Student: The target is a 4'-phosphopantetheinyl transferase from Hyphomicrobiales. What is its site like?

Tutor: It spans helices, strands and loops, mixing hydrophobic side chains with acidic and basic ones. All structures and binding effects here are computed estimates, untested by experiment.

Student: The target sequence is: MWERVVEVTAIFPGDTQVYLAQIGPPAPSLAEMSILSIEERTRAGVFELPFLRSRFVWRRVLLRTVIAARLGCRPDEVDLRSSSMGRPFVAGAEVDFSMSHSRDVALITVTSGCGRIGVDVEAVLPIPDQEQIAEVAFTTQERRELRRYDLSSEAFYRIWTCKEACLKAIGTGFQLDPRAVEIGIMDLAAPTVRRAPGSSRLSLMCFEPTNGYTAALALQPEE

The starting binder is this nanobody: DVQLVESGGGSVQAGGSLRLSCAASGKTSSILTYGWFRQAPGKEREGVAAGRTDSGDTYYADSVKGRFTVSLDNAENTVYLQMNSLKPEDTALYYCAATAIRLYGRILPDLFLYWGQGTQVTVSS

Here is the predicted structure of the unmutated complex.
Amino acid sequence: MWERVVEVTAIFPGDTQVYLAQIGPPAPSLAEMSILSIEERTRAGVFELPFLRSRFVWRRVLLRTVIAARLGCRPDEVDLRSSSMGRPFVAGAEVDFSMSHSRDVALITVTSGCGRIGVDVEAVLPIPDQEQIAEVAFTTQERRELRRYDLSSEAFYRIWTCKEACLKAIGTGFQLDPRAVEIGIMDLAAPTVRRAPGSSRLSLMCFEPTNGYTAALALQPEE
Amino acid sequence: DVQLVESGGGSVQAGGSLRLSCAASGKTSSILTYGWFRQAPGKEREGVAAGRTDSGDTYYADSVKGRFTVSLDNAENTVYLQMNSLKPEDTALYYCAATAIRLYGRILPDLFLYWGQGTQVTVSS
């Protein structure tokens, strides 16, 4: 079973909404499976572990339900596709969305007519090889700031989720070096975008969607 | 602290199939993403496919979608790449790689910390 949480922010344009799902043990029924496309049902069949399959199905059902409500259609009518750069979109609609998940928690965000939105969520857990990961994924300034927080997992994931949300909002980020976006965490509660590719004008906020998790939301406005 | 050993490479005629395996050992519980990369002579190493251990999600380069399938056996710490309908363009040294971060289709070599030694795949016309 999954839970829906009402929007966690009202400061972004386009009537932006963020949904939290904590996906529980009950397996999806035939009704939930019928909402998915043939491609999505085929992908579900590839999972060998039942709990991973269940999480995948519930995330796709939630995604379709949220988008369908925006469009005034049935969830099974939502035409989800991927761009040539791998970014998912809704065919024939002026909505943008982003989804992220970590363990049994998922976030889905949807916005209309204002640009590209990105969301990222991570469980705040100890990170093996944290310094090695930071060397390849973080800028020198980010690593300096991380060390000032004694390499805490909270500080690490605050940088990481903000970078990932920004990269998703930029929309070409699947091929973009994560160090091209530089996040400042001088105030851990209010991260900033210090540098981003090109003329990007990113809005960024961070939040705690549920206990033990950190998340970030970013918007790249339309030009 | 993670060791990766690829196997299953070889020579095959165009249209054939091969299945690569990558056995992981060491501190594998920290691994959140496994990836397959390939490098042809004179070319840069490129991402082919990836799988997340925490969700089971898989990602593929456009050039291999529909032909290649990645799968994970978390109990055996083994990742597989099933390659069907092989083309001469698929000839390359194939690498298994792993990282301790969650990736969403970003199959870039710089994001992977641990690497196997590679296994050769040769597809003749």

Numbering runs sequentially along each chain, not by an antibody scheme. Each trial alters the best binder so far, the reference. Does Ser30Asn with Tyr104Leu bind more tightly or more loosely than the start?

Tutor: More loosely, by prediction, so neither is kept. In the starting binder, Ser30 in CDR1 rests on target Pro128, while Tyr104 in CDR3 hydrogen-bonds to target Ser100 and the His101 backbone and lies against Lys168. The variant cannot be placed reliably. Leucine's lack of a polar group may matter, but the two substitutions are not tested separately.

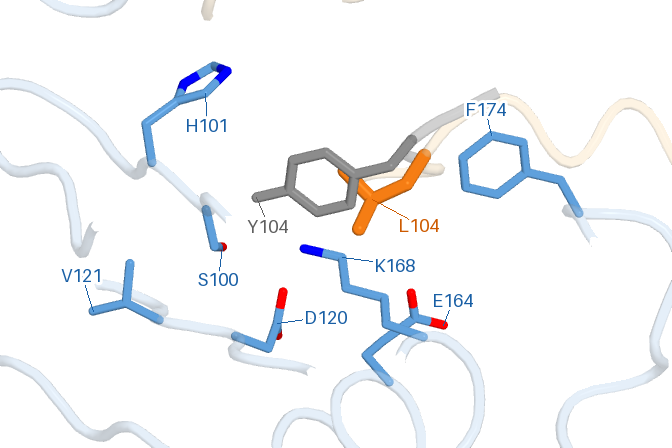
Tyr104Leu, with the old side chain gray, the new one orange, and target residues including Ser100, His101 and Lys168 blue. In every panel, a dashed line is a polar contact in that particular model; the text follows the consensus of the predictions, so the two can differ.

Student: Is Ile107Leu likely to hurt the interaction?

Tutor: No, it is predicted to help, and it becomes the reference. Neither side chain at this CDR3 position touches the target consistently. Binder Arg102 gains packing against target Glu122, so the altered branching may act indirectly, through the loop's shape.

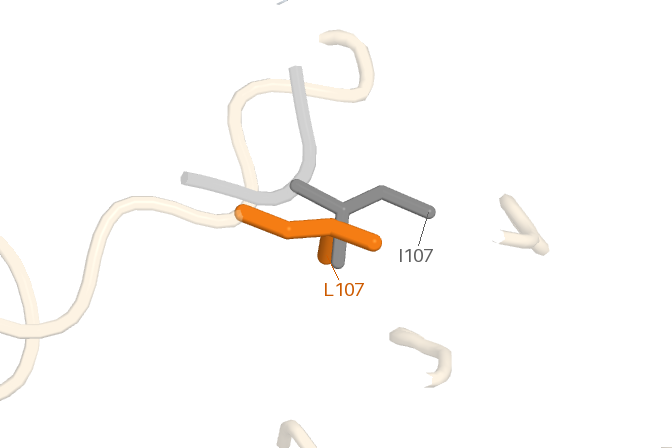
Ile107Leu, with no target residue near enough to draw.

Student: Is it true that Ser55Trp with Asp57Tyr leaves binding unaffected?

Tutor: No, predicted binding drops sharply, and the reference stays. In CDR2, Ser55 only grazes the target, but Asp57 forms a salt bridge with target Arg59 and a hydrogen bond with His101. The variant has no dependable binding geometry. Two aromatic rings may crowd this region, though either could be responsible.

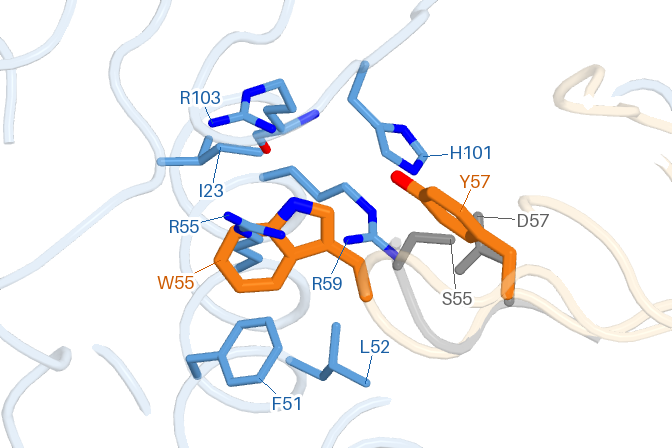
Ser55Trp and Asp57Tyr overlaid on the earlier design's pose, near target Leu52, Arg59 and His101.

Student: Does the Arg106Ile variant bind more tightly or more loosely?

Tutor: Far more loosely in the model, so it is dropped. Arg106 in CDR3 pairs with target Glu164 and lies against Leu167 and Pro178. No convincing complex emerges with isoleucine, which is short, branched and nonpolar, and presumably cannot both span that surface and engage the carboxylate.

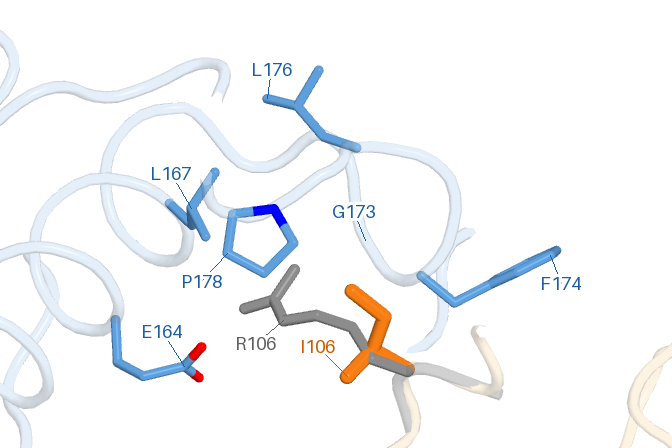
Arg106Ile overlaid on the earlier design's pose, near target Glu164, Leu167 and Pro178.

Student: Is Asp57Trp alone likely to hurt?

Tutor: Yes, the predicted loss is large, and it is not kept. Tryptophan removes the charge that pairs with target Arg59 and adds bulk where aspartate bonds to His101. The variant's placement is uncertain, so crowding of this polar spot is only an inference.

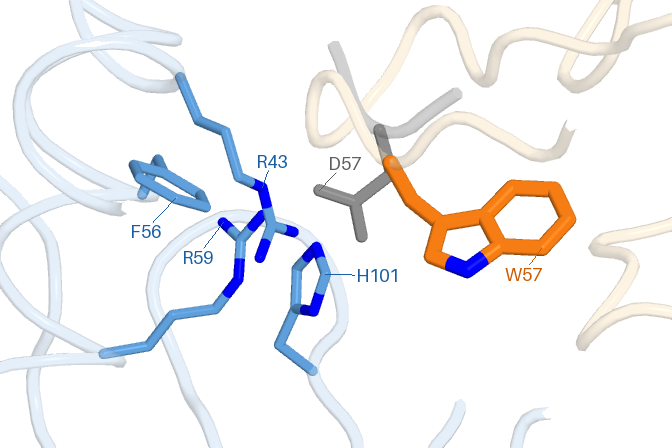
Asp57Trp with target Arg43, Phe56, Arg59 and His101.

Student: Would Ser55Ala leave binding unaffected?

Tutor: Yes, essentially, according to the prediction, so serine stays. Serine skims target Phe47, Leu52, Arg59 and His101. Alanine settles against His101, while binder Tyr104 loses its hydrogen bond to target Ser100. The serine hydroxyl appears dispensable.

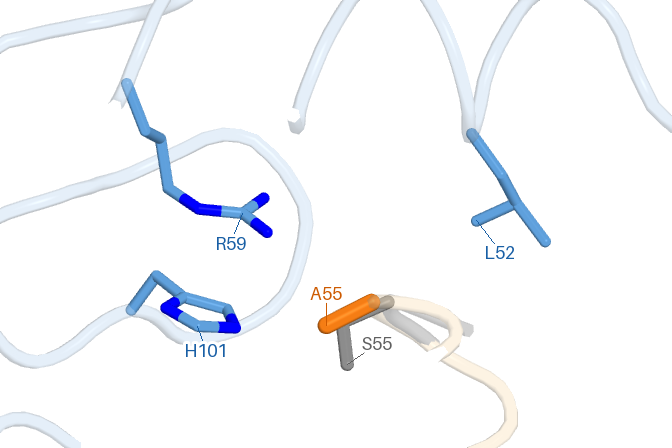
Ser55Ala with target Leu52, Arg59 and His101.

Student: Does Tyr104Glu make binding tighter or looser?

Tutor: Tighter than the reference, as modelled, and it is carried forward. Tyrosine's hydrogen bonds to target Ser100 and His101 go, and its packing against Lys168 gives way to a salt bridge. That pairing apparently outweighs both the nearby negative charge of target Asp120 and a lost contact between binder Asn74 and target Leu49. The leucine tried earlier offers neither hydrogen bonds nor charge.

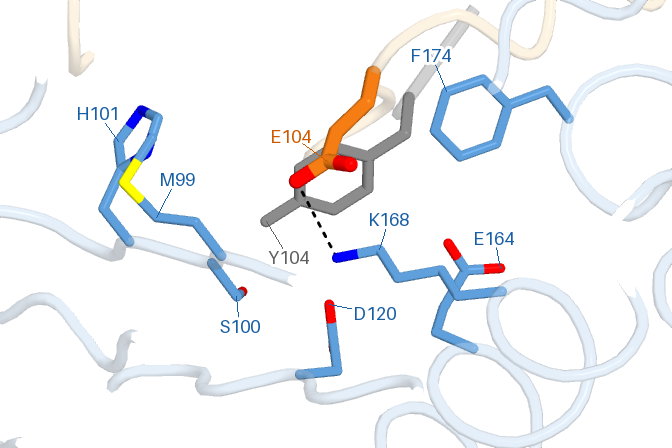
Tyr104Glu with target Ser100, His101, Asp120 and Lys168.

Student: Is Gly56Asp likely to harm the interaction?

Tutor: Yes, it is expected to, so glycine stays. This CDR2 glycine brushes target Phe47 and Leu52, whereas aspartate presses against Phe47. A carboxylate may be a poor partner for that hydrophobic ring.

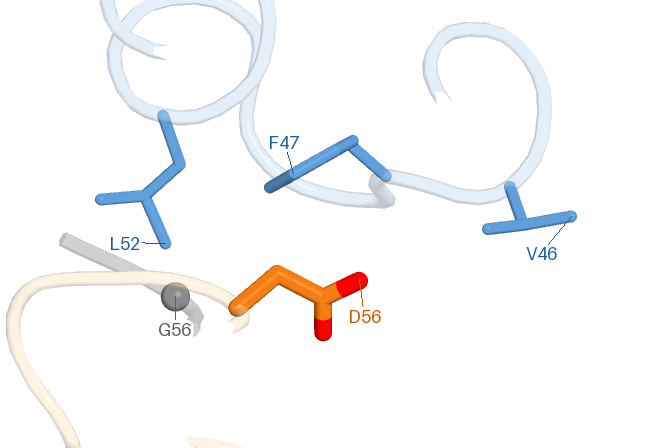
Gly56Asp with target Val46, Phe47 and Leu52.

Student: Is binding unaffected by Gly56Thr?

Tutor: No, computed binding falls, and glycine again stays. Threonine also meets target Phe47 but is uncharged, so charge alone cannot explain both results. The loop may need glycine's small size or backbone freedom.

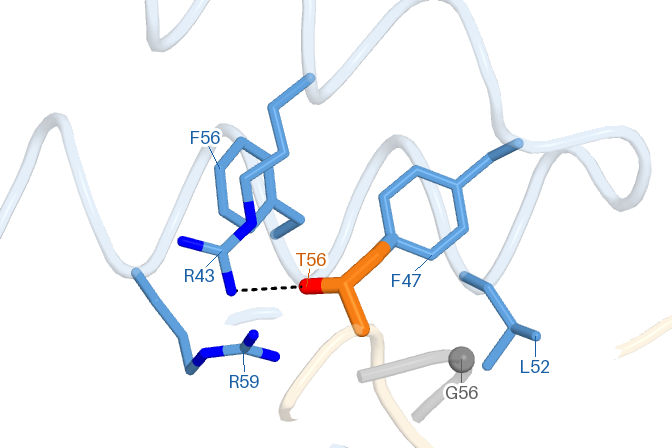
Gly56Thr with target Phe47, Leu52 and Phe56.

Student: Does Ile101Leu with Asp110Gln bind more tightly or more loosely?

Tutor: More tightly, by prediction, and both CDR3 substitutions enter the reference. Leu101 sits against the same hydrophobic target residues as isoleucine: Ile133, Phe156 and Trp160. Asp110 hardly reaches target Val136, whereas Gln110 hydrogen-bonds to target Asp177, and an amide suits that acid better than another carboxylate would. Binder Arg106 also gains packing on target Leu167. Neither substitution can take sole credit.

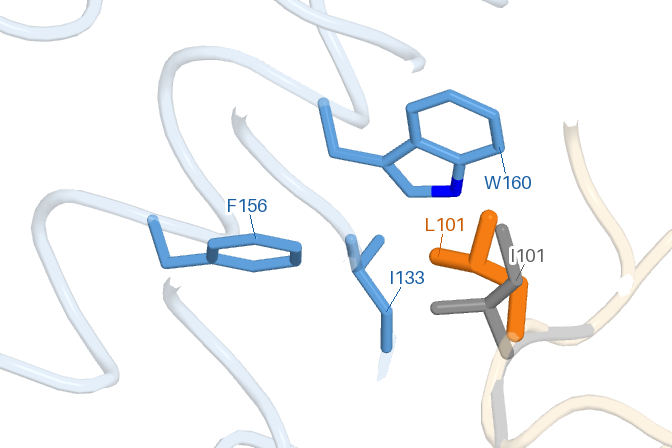
Ile101Leu with target Ile133, Phe156 and Trp160.

Student: Is Leu101Ile with Leu108Tyr likely to hurt?

Tutor: Yes, modelled binding weakens, and both are discarded. Binder position 101 keeps its partners. Leu108 in CDR3 lightly skirts target Gln175 through Pro178, while tyrosine leans on Asp177. Binder Gln110 loses its bond to that aspartate, and Arg106 loses its contacts with target Pro178 and the Leu176 backbone. The ring may displace its neighbours, although the reversal at 101 could contribute.

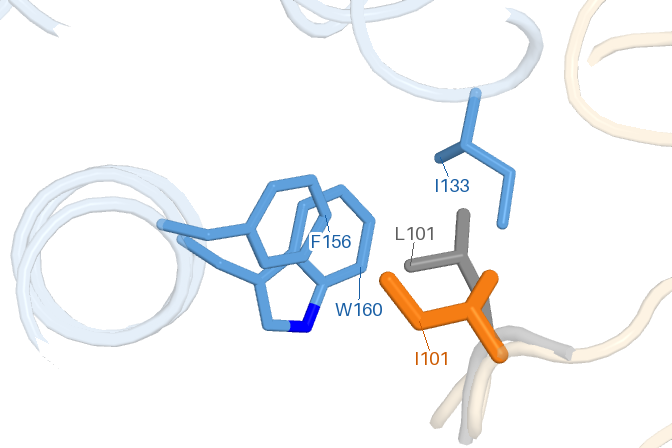
Leu101Ile with target Ile133, Phe156 and Trp160.

Student: Is it true that Leu113Tyr leaves binding as it is?

Tutor: No, binding is predicted to drop, so leucine remains. Both side chains at this CDR3 position lie against target Gln132 and Ile133, but with tyrosine, binder Leu111 loses contact with target Ala137. The larger ring may nudge the loop out of place.

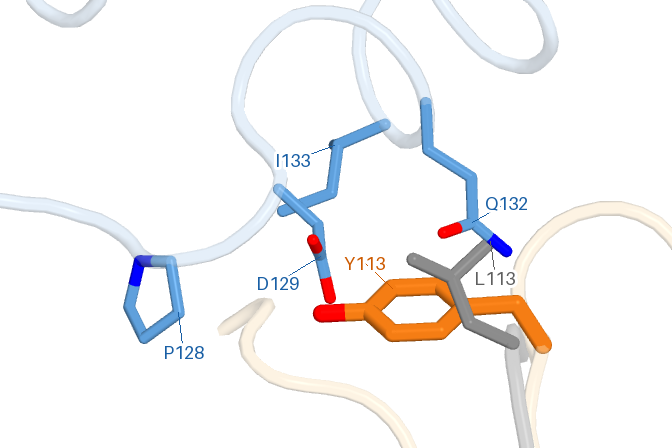
Leu113Tyr with target Pro128, Asp129, Gln132 and Ile133.

Student: Does Tyr114Glu tighten or loosen binding?

Tutor: Neither; it is expected to bind about as well, and the reference stands. At the end of CDR3, a hydrogen bond to target Asp129 is replaced by two negative charges close together, while binder Asn74 gains contact with target Leu49. That gain may compensate, or the position may simply matter little.

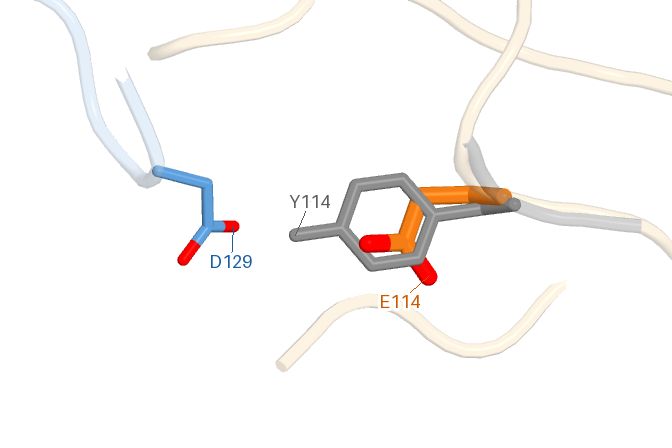
Tyr114Glu with target Asp129.

Student: Is Asp54Glu with Ser55Arg likely to damage the interaction?

Tutor: Yes, severely in the prediction, so neither is kept. Binder position 54 in CDR2 makes only glancing contact either way. The new arginine, unlike serine, presses against the target's Arg55 and His101, and binder Glu104 gains a hydrogen bond to target Ser100. Bulk and positive charge beside a target arginine could explain the loss, but Asp54Glu may share the blame.

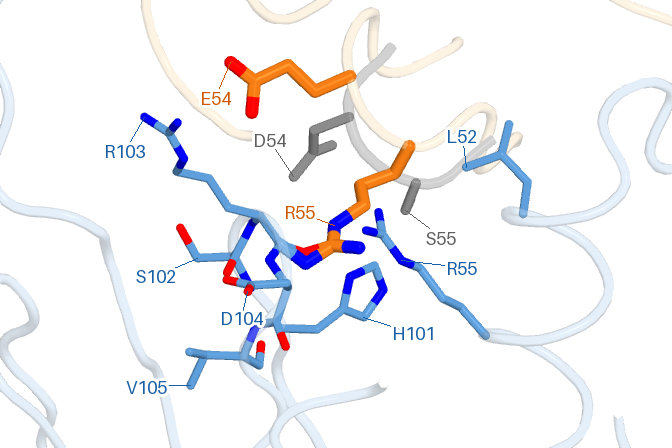
Ser55Arg and Asp54Glu with target Leu52, Arg55, His101 and Arg103.

Student: Would Leu111Phe leave binding unchanged?

Tutor: No, computed binding falls steeply, and leucine stays. Both residues at this CDR3 position contact target Ala137 and Pro178. With phenylalanine, binder Arg106 loses its packing on that proline, while binder Asp54 and Asn74 gain contacts elsewhere. A tight fit is plausible, but the contacts do not explain so large a loss.

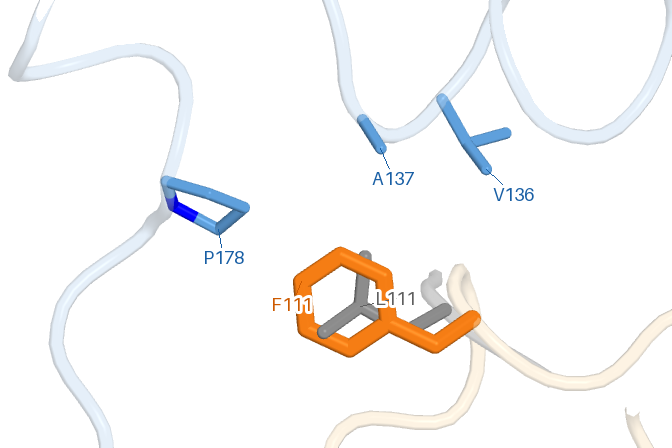
Leu111Phe with target Val136, Ala137 and Pro178.

Student: Does the Asp57Thr variant bind more tightly or more loosely?

Tutor: Neither; predicted binding is about the same, so aspartate is retained. Threonine gives up the salt bridge but hydrogen-bonds to both target Arg59 and His101, and rests against the histidine. Binder Asp54 and Ser55 also gain hydrogen bonds. Set beside the aromatic substitutions, this suggests that compact size and polarity matter more here than charge.

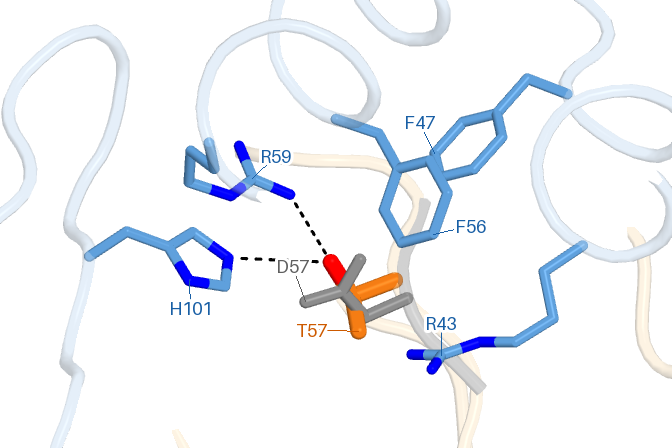
Asp57Thr with target Phe56, Arg59 and His101.

Student: Is Arg52Ser with Arg106Trp likely to hurt?

Tutor: No, the modelled interaction stays about the same, and the reference is unchanged. In CDR2, serine loses Arg52's packing and backbone hydrogen bond with target His101. Trp106 gives up arginine's salt bridge to target Glu164 and its bonds to the backbone of Gly173, Phe174 and Leu176. However, it hydrogen-bonds to Glu164 and covers Leu167, Gly173, Leu176 and Pro178. Binder Glu104 also gains a bond to target Ser100. Unlike isoleucine, tryptophan offers reach and a hydrogen-bond donor, though the two substitutions could have offsetting effects.

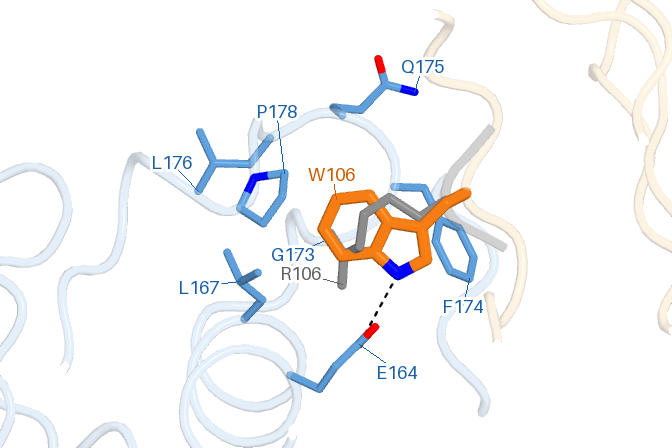
Arg106Trp with target Glu164, Leu167, Gly173, Leu176 and Pro178.

Student: Which design is best overall?

Tutor: The one carrying Ile101Leu, Tyr104Glu, Ile107Leu and Asp110Gln. It is predicted to bind far better than the start, with a confidently modelled interface. Its sequence is: DVQLVESGGGSVQAGGSLRLSCAASGKTSSILTYGWFRQAPGKEREGVAAGRTDSGDTYYADSVKGRFTVSLDNAENTVYLQMNSLKPEDTALYYCAATALRLEGRLLPQLFLYWGQGTQVTVSS

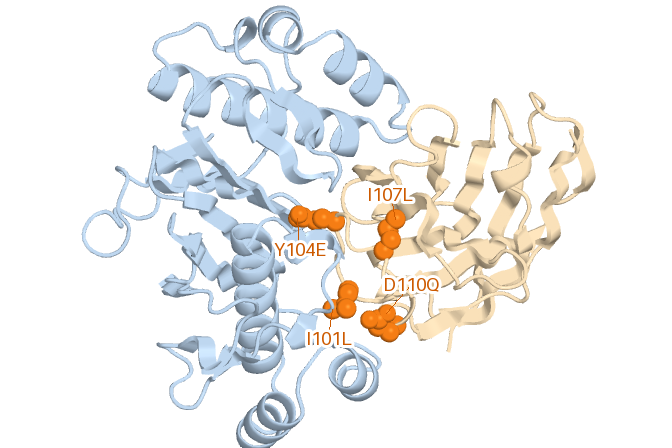
The whole final complex, with the target pale blue, the binder pale orange, and side chains that differ from the start as orange spheres.

Student: What does this target want from a binder?

Tutor: The predictions favor an interface carried mainly by CDR3, with complementary charges: binder Glu104 against target Lys168, Arg106 against target Glu164, and Arg102, never varied, against target Glu122. Position 106 seems to need a long side chain that donates a hydrogen bond. They also favor binder leucines at 101, 111 and 113 against the target surface around Ile133, Ala137, Trp160 and Pro178, leucine at 107 within the loop, and glutamine at 110 facing target Asp177, although the gain from 101 and 110 is seen only jointly.

In CDR2, they favor a small residue at 55, glycine at 56, and a compact hydrogen-bonding residue at 57 for target Arg59 and His101. They argue against aromatic rings at binder positions 57, 111 and 113, against isoleucine at 106 and, less certainly, against bulk at 55 and 108. Added contact alone is a poor guide, since a larger side chain can come at the cost of its neighbours' contacts.